Researcher: An arginine sits at one end of a largely hydrophobic patch on our target, CtsR, a transcriptional regulator from Bacilli.

The target sequence is: MKNMSDIIEQYLKQLLEQSGDAVEIKRSKIAEKFDCVPSQLNYVIKTRFTNEHGYEIESKRGGGGYIRITKIESNNQGAFIDHLSAMTGQHVSQQKAEHIIDALSHNDLISDREKRLLLATIHRDTLYVDVPYRDYIRANILQSVLTVVRYH

The starting design, a 65-residue helical minibinder, is: MSAIERVLEVFERLTPGMPPEERELLLEAMEAMLRSGMPPDDVIRYIANIAKVYLRIAAEERRRR

This is the structural model for those sequences.
């Protein structure tokens, strides 16, 4: 049985396929279609259509009821990995690194076991160094992993 | 023997039976720690923590058969 968040996610993905990987929608129109509150739509966007999952979100006019969702070409593994590498940068927080590792697993680029092991490698309890060196080392770890994934 | 070779040797001894794909990803992480200036002794301590996670996962899988 699918929950409302899954139903909304599938609908938005179908719109993206029909529209050539970009769609502009009004939040109130989606809320009306699914008889849901706008905050549930915002939750779906925030959790299912992230940069880490291969999407770019624009809110027009300061979030004045419109959003644009653009699918970063998910069939191009190299471009997806390059996007994650750009998001990692030279310093990365544990929370952001966890999202990036999650996105790799969600896209079947690493196994669940690999995800769990990699999460341990970037965890603050494993890295015995002070901030900011911890975020720098974490970024270096993640960049090296992304390189391996990109070319395999 | 270089620092990286010692780290790799310890890692392999602590993770018997780890699939090659998983080992490759973890070795890349460990090499990045060394390149970032972490002393090898600190990387070896991190290896012990990773091995504990690996052994815990393996034990969980055996209990679930």
């Amino acid at each position: 049985m699918k929950n409302m968040s899954d139903i909304i996610e599938q609908y938005l993905k179908q719109l993206l396929e029909q529209s050539g990987d970009a769609v502009e929608i009004k939040r109130s129109k989606i809320a009306e279609k699914f008889d849901c509150v706008p905050s549930q739509l915002n939750y779906v966007i925030k959790t299912r259509f992230t940069n880490e999952h291969g999407y770019e979100i624009e809110s027009k006019r300061g979030g004045g009821g419109y959003i644009r969702i653009t699918k970063i070409e998910s069939n191009n593994q190299g471009a997806f990995i390059d996007h994650l590498s750009a998001m990692t940068g030279q310093h990365v927080s544990q929370q952001k690194a966890e999202h990036i590792i999650d996105a790799l697993s969600h896209n079947d680029l690493i196994s669940d076991r690999e995800k769990r092991l990699l999460l341990a490698t970037i965890h603050r309890d494993t890295l015995y160094v002070d901030v900011p060196y911890r975020d720098y080392i974490r970024a270096n770890i993640l960049q090296s992993v992304l390189t391996v994934v990109r070319y395999h | 023997m270089s620092a990286i070779e010692r780290v790799l040797e310890v890692f392999e001894r602590l993770t018997p039976g780890m699939p090659p794909e998983e080992r490759e990803l973890l070795l890349e992480a460990m090499e990045a720690m060394l390149r970032s200036g972490m002393p090898p002794d600190d990387v070896i301590r991190y290896i012990a923590n990773i091995a504990k996670v690996y052994l815990r996962i393996a034990a969980e899988e055996r209990r679930r058969r």

Modeller: That arginine is Arg113, and it forms salt bridges with the binder's Glu22 and Glu61. The binder's second and third helices lie across the target's Leu117, Thr121 and Ile141 and reach its loop around Thr126. All structures here are computed, and every binding change reflects how a structure prediction rates the interface, not a measurement.

Researcher: Take the starting design as the template, meaning the best so far. Would the L25H mutant outcompete it?

Modeller: No, it is predicted to lose by a wide margin. Leu25, on the binder's second helix, packs against the target's Glu114, Leu118 and Val148. With histidine, no reliable complex emerges. A polar ring probably suits this greasy spot poorly.

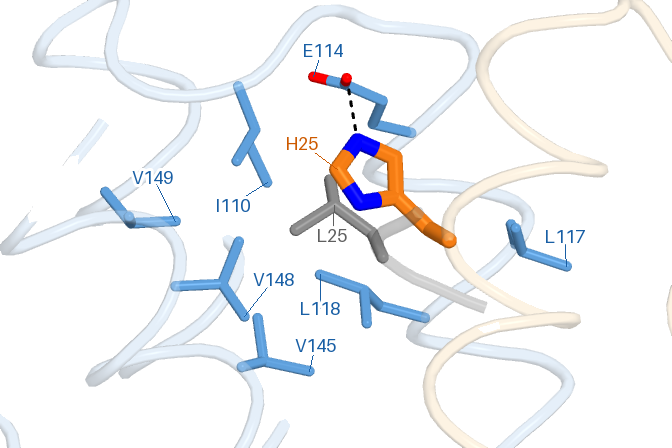
L25H near the target's Glu114, Leu118 and Val148, with the old side chain gray, the new one orange and target residues blue. These views use one predicted model apiece and draw its polar contacts as dashes; the text goes by what most predictions agree on, which may be fewer bonds.

Researcher: Would Y46K hurt the binder's grip?

Modeller: Yes, it should weaken binding severely. Tyr46, on the third helix, rests against the target's loop from Thr126 to Tyr128 and hydrogen-bonds to its backbone. The lysine mutant's placement is uncertain, but a flexible, charged chain is unlikely to replace that broad ring.

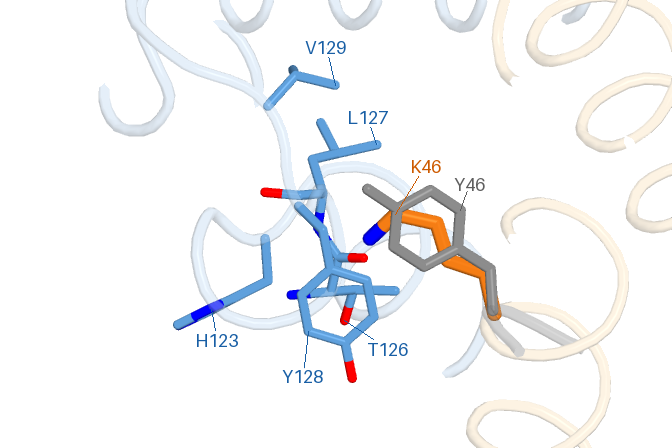
Y46K, overlaid on the template's pose, beside the target's Thr126, Leu127 and Tyr128.

Researcher: Could E61K give a tighter hold?

Modeller: No, the predicted hold is looser. Glu61, late in the third helix, pairs with the target's Arg113. The mutant cannot be positioned with confidence, though the chemistry suggests a cause: reversing the charge turns attraction into repulsion.

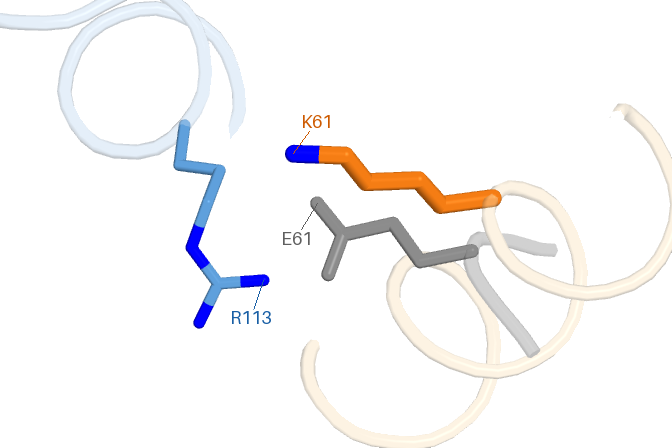
E61K, overlaid on the template's pose, beside the target's Arg113.

Researcher: What is the expected outcome of I57K?

Modeller: Probably much diminished binding. Ile57, on the same helix, lies against the target's Arg113, Arg116 and Leu117. Lysine leaves the binding mode unresolved. Presumably it gives up nonpolar packing while bringing a positive charge close to both arginines.

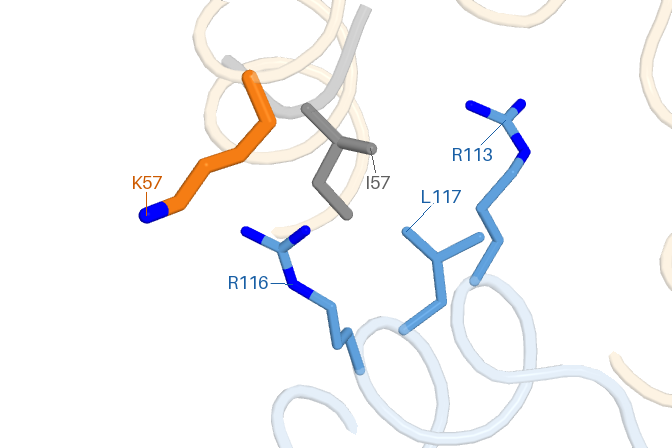
I57K, overlaid on the template's pose, near the target's Arg113, Arg116 and Leu117.

Researcher: In the model, does N49R tighten or loosen the complex?

Modeller: It tightens the modelled complex. Asn49, on the third helix, only grazes the target's Thr126. Arginine reaches far enough to pack against it and hydrogen-bond to the backbone of Asp125 and Thr126, which may account for the gain in this template. N49R is carried forward.

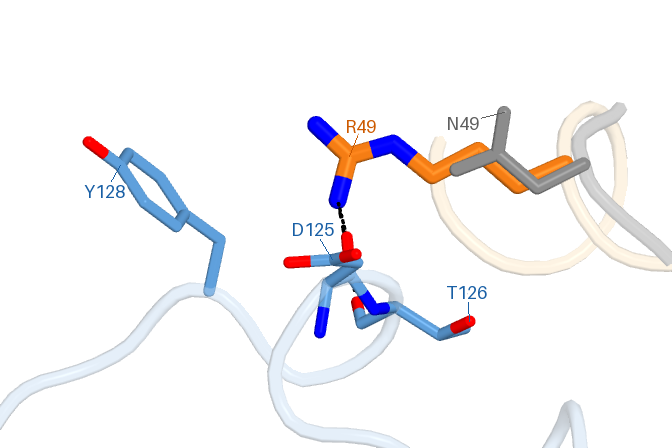
N49R beside the target's Asp125, Thr126 and Tyr128.

Researcher: Does the Y54K mutant lose affinity?

Modeller: Yes, predicted affinity falls. Tyr54, on the third helix, merely brushes the target's Arg113 and Leu117, and the mutant has no dependable pose, so contacts explain little. The ring may support the binder's own fold, or a charge may be unwelcome near Arg113.

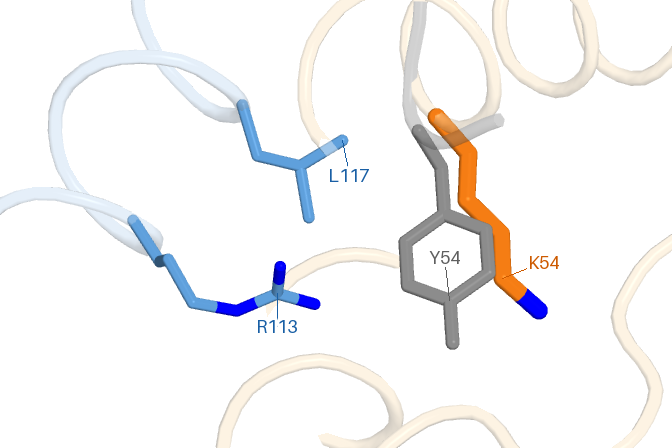
Y54K near the target's Arg113 and Leu117.

Researcher: Would E28L outcompete the template?

Modeller: Yes, the prediction says it would. Glu28, on the second helix, leans on the target's Val148, while leucine covers Val145 too. Replacing a carboxylate with hydrocarbon plausibly suits these valines. Other contacts shift: the binder's Ile50 gains the target's Thr126, while its Leu25 leaves Val148 and its Met38 eases off Ile137. E28L joins the template.

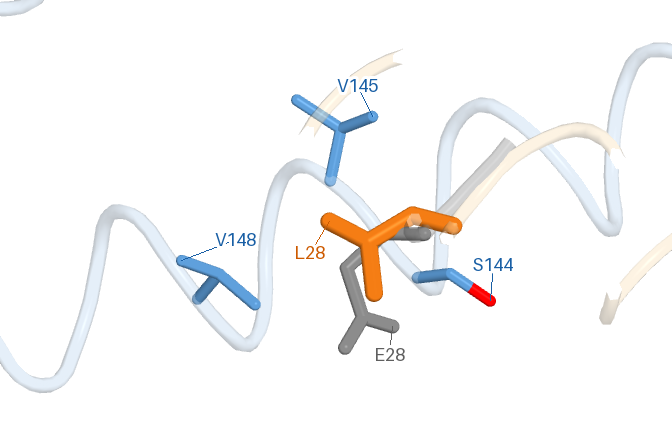
E28L against the target's Ser144, Val145 and Val148.

Researcher: Would L25I hurt the grip?

Modeller: No, binding is expected to hold steady. Isoleucine keeps leucine's contacts with the target's Glu114 and Leu118 and trades Val145 for Leu117. Elsewhere, the binder's Tyr54 gains a hydrogen bond to the target's Arg116, while its Glu60 loses a salt bridge there. Unlike histidine, isoleucine preserves the aliphatic character, which is probably what matters. The template keeps leucine.

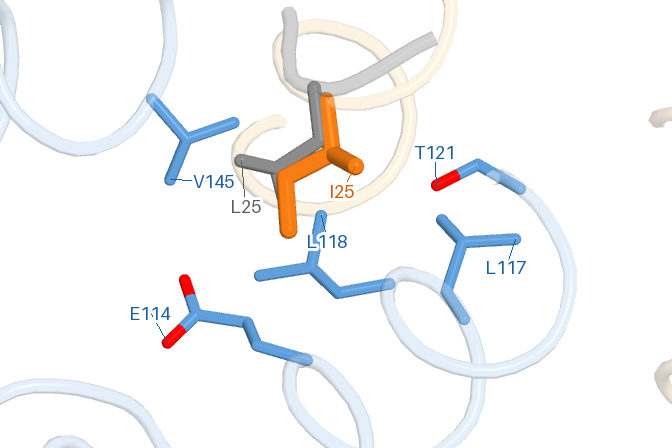
L25I among the target's Glu114, Leu117, Leu118 and Val145.

Researcher: Could M38Q give a tighter hold?

Modeller: Yes, the computed hold is tighter. Met38, in the loop between the second and third helices, makes only glancing contact with the target's Val129, Tyr133 and Ile137. Glutamine settles against Val129 and Ile137, and the binder's Met33 and Ser36 also close on Ile137. No new hydrogen bond appears, so better seating of this corner is the likelier cause. M38Q stays in.

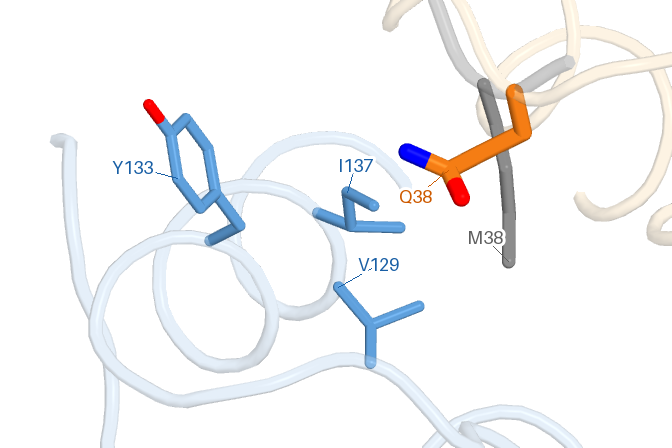
M38Q near the target's Val129, Tyr133 and Ile137.

Researcher: What should we expect from Y54V?

Modeller: Probably diminished binding. In the current template, Tyr54 hydrogen-bonds to the target's Arg113 and packs against Leu117. Valine has no hydroxyl and hardly reaches Leu117. Since lysine also fares worse, the long aromatic side chain itself seems useful.

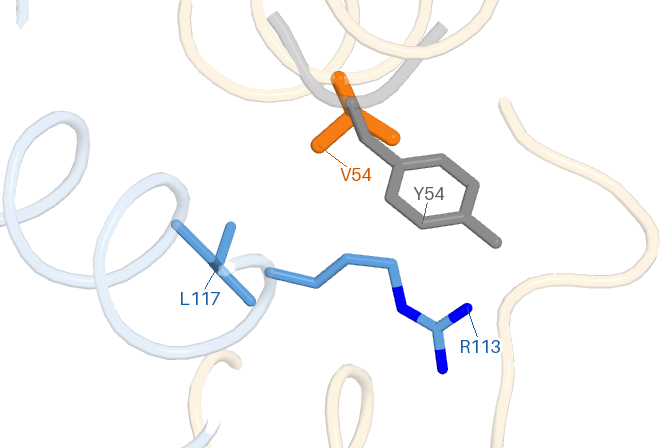
Y54V near the target's Arg113 and Leu117.

Researcher: Does Q38H tighten or loosen the modelled complex?

Modeller: It loosens it greatly. Histidine keeps glutamine's contact with the target's Ile137 but lets go of Val129, while the binder's Leu25 picks up Leu117. These small changes hardly explain so large a predicted drop. Perhaps a rigid ring fits the loop less well than the flexible methionine or glutamine.

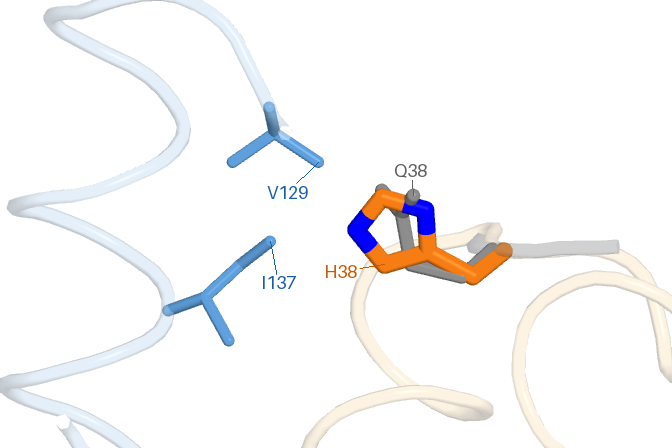
Q38H beside the target's Val129 and Ile137.

Researcher: Does the S36W mutant lose affinity?

Modeller: No, it gains predicted affinity. Ser36, at the end of the second helix, now touches only the target's Ile137. Tryptophan spreads across Tyr133, Tyr136, Ile137 and Asn140, probably burying aromatic and aliphatic surface that serine is too small to cover. The template takes on S36W.

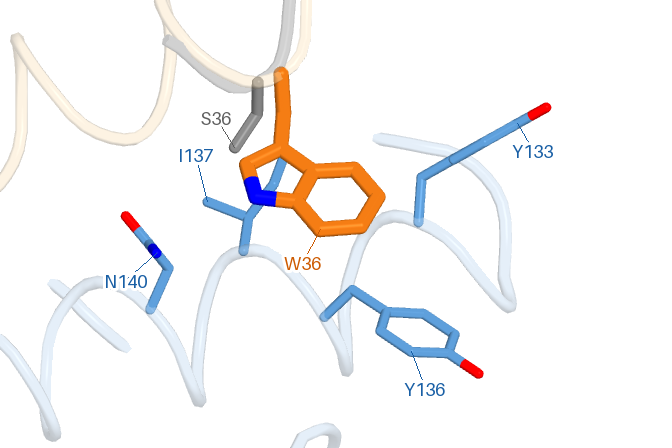
S36W against the target's Tyr133, Tyr136, Ile137 and Asn140.

Researcher: Would M18W outcompete the template?

Modeller: Yes, in the prediction it comes out ahead. Met18, in the loop before the second helix, has no consistent contact with the target. Tryptophan reaches Leu117, and its large ring plausibly shields more of that leucine from water. M18W is kept.

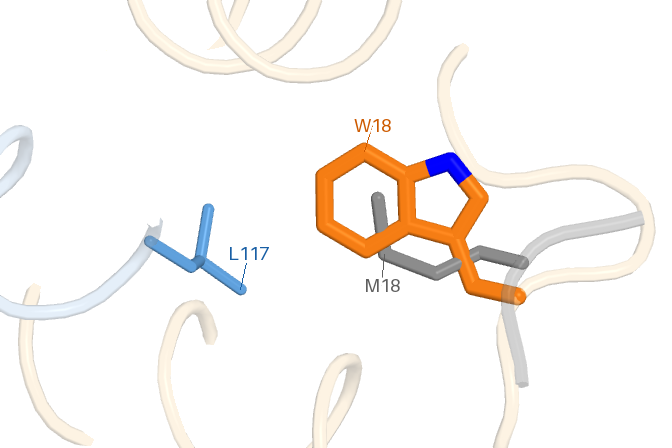
M18W beside the target's Leu117.

Researcher: Would W36F hurt the grip?

Modeller: No, modelled binding stays about level. Phenylalanine retains the target's Tyr136, Ile137 and Asn140, but lacks tryptophan's contact with Tyr133 and the hydrogen bond it makes to Asn140 in this template. The binder's Arg35 moves against Asn140. Aromatic coverage therefore seems more important than that bond. Trp36 remains.

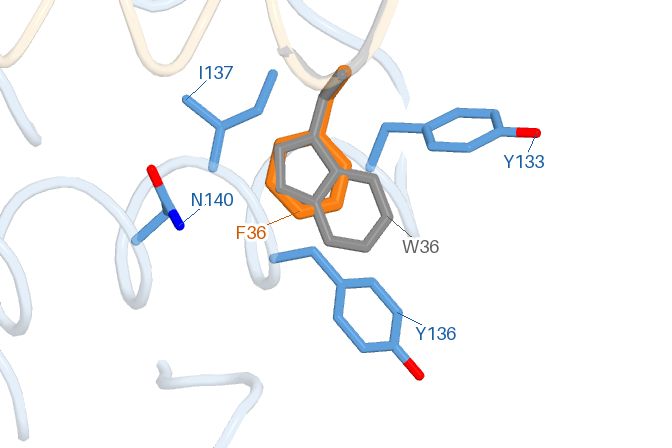
W36F among the target's Tyr133, Tyr136, Ile137 and Asn140.

Researcher: Could Y46S give a tighter hold?

Modeller: No, the predicted hold is far looser. Tyr46 now packs against the target's Thr121, Thr126 and Leu127 and hydrogen-bonds to the Thr121 backbone. Serine finds a backbone bond to Tyr128 but loses the packing. The wider interface shifts too, with the binder's Trp18 leaving Leu117 and its Glu24 leaving Val148. Together with the lysine mutant, this suggests that the ring anchors the binder.

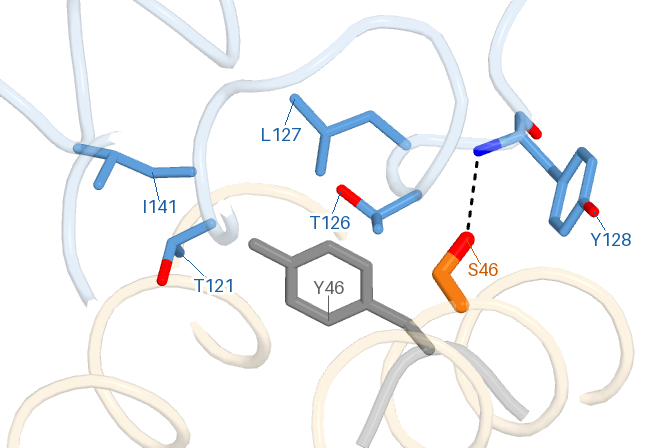
Y46S near the target's Thr121, Thr126, Leu127 and Tyr128.

Researcher: What is the expected outcome of L25I in the current template?

Modeller: Probably unchanged binding, as before. Isoleucine holds on to the target's Glu114 and Leu117 and exchanges Val145 for Leu118, while the binder's Met33 slips off Val129. The site appears to accept either branched hydrocarbon, and Leu25 stays.

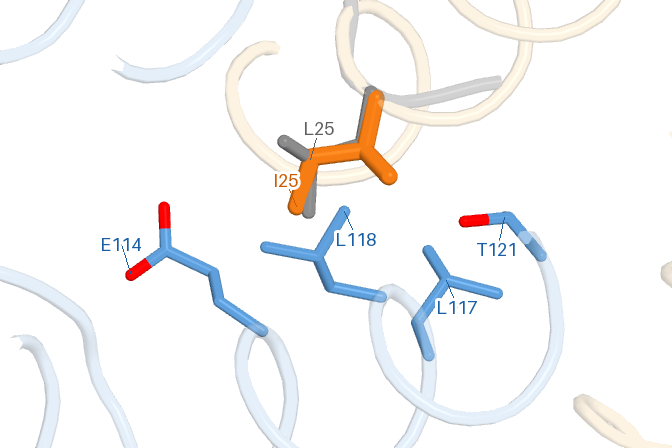
L25I near the target's Glu114, Leu117 and Leu118, with the template overlaid on the mutant's pose.

Researcher: In the model, does I57D tighten or loosen the complex?

Modeller: It loosens the modelled complex. Ile57 packs against the target's Arg116, whereas the shorter aspartate scarcely meets it, and the binder's Glu60 loses its salt bridge to that arginine. With both charges faring worse here, the position seems to need nonpolar bulk against the hydrocarbon stem of arginine.

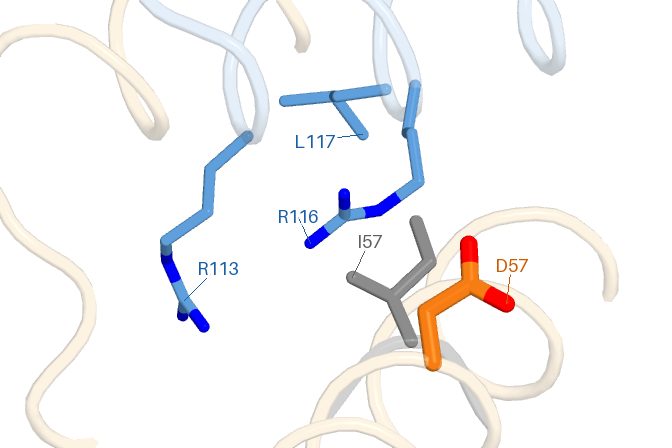
I57D near the target's Arg113, Arg116 and Leu117.

Researcher: Does the A29R mutant lose affinity?

Modeller: Yes, the predicted loss is large. Ala29, in the middle of the second helix, nestles against the target's Thr121 and Ile141. Arginine yields no trustworthy arrangement, most likely because a long, charged side chain has no room where the helices approach so closely.

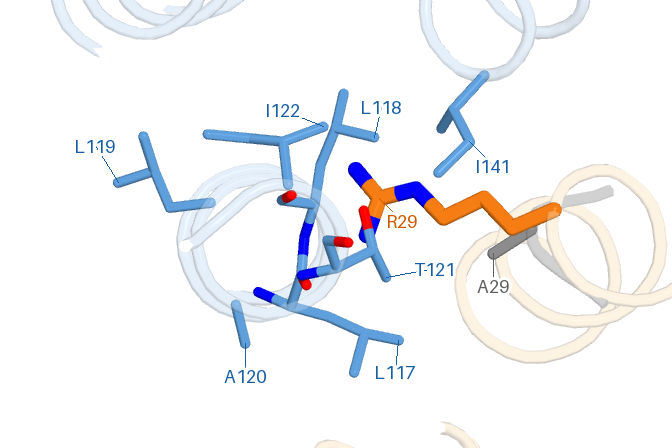
A29R, overlaid on the template's pose, near the target's Leu118, Thr121 and Ile141.

Researcher: Would R49E outcompete the template?

Modeller: Plausibly not; they look evenly matched in the prediction. Arg49 packs against the target's Thr126 and Tyr128 and bonds to the Thr126 backbone, while glutamate makes no lasting contact. The binder's Ile50 gains Leu117, and its Met33 loses Val129 and Ile137. The contacts don't explain the tie. Arginine helps in the earlier template, but its interactions appear dispensable in this one. It is retained nonetheless.

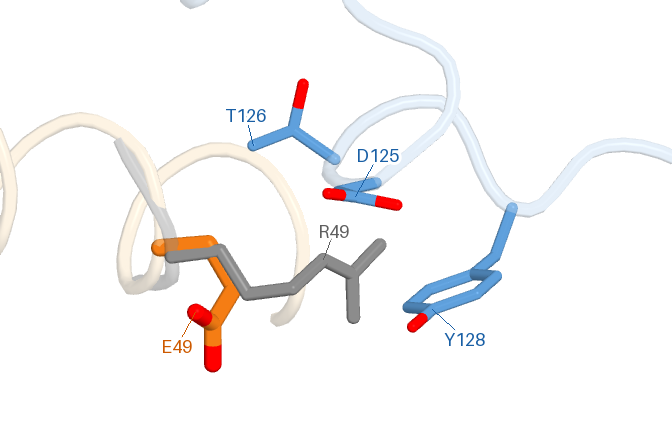
R49E beside the target's Asp125, Thr126 and Tyr128.

Researcher: Which design is best overall?

Modeller: The one carrying M18W, E28L, S36W, M38Q and N49R. Its predicted binding is far better than that of the starting design, and its interface is modelled with confidence.

Its sequence is: MSAIERVLEVFERLTPGWPPEERELLLLAMEAMLRWGQPPDDVIRYIARIAKVYLRIAAEERRRR

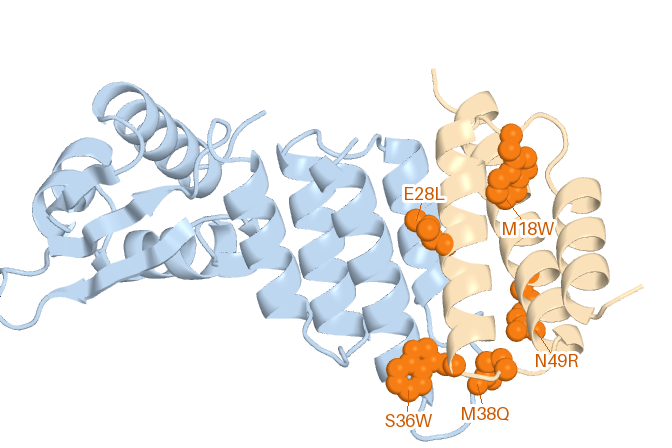
The whole final complex, with the target pale blue, the binder pale orange and side chains that differ from the start as orange spheres.

Researcher: So what does this target want from a binder?

Modeller: The predictions favor close, mostly nonpolar packing along the target's helices. On the binder, that means leucine or isoleucine at 25, a small alanine at 29 facing Thr121 and Ile141, and isoleucine at 57 against Arg116. Tyrosine is favored at 46, against the Thr126 loop, and at 54, near Arg113. Glutamate at 61 complements that arginine's charge.

Around this core, they favor covering more of the target's hydrophobic surface: tryptophan at 18 over Leu117, leucine at 28 by Val145, and tryptophan or phenylalanine at 36 over Tyr136 and Ile137. Glutamine is the preferred residue at 38. Arginine at 49 can reach the target's loop backbone, although glutamate does about as well once the other substitutions are present.

They disfavor charges at 29 and 57, histidine at 25 or 38, loss of either tyrosine ring, and a positive side chain at 61 facing the target's Arg113.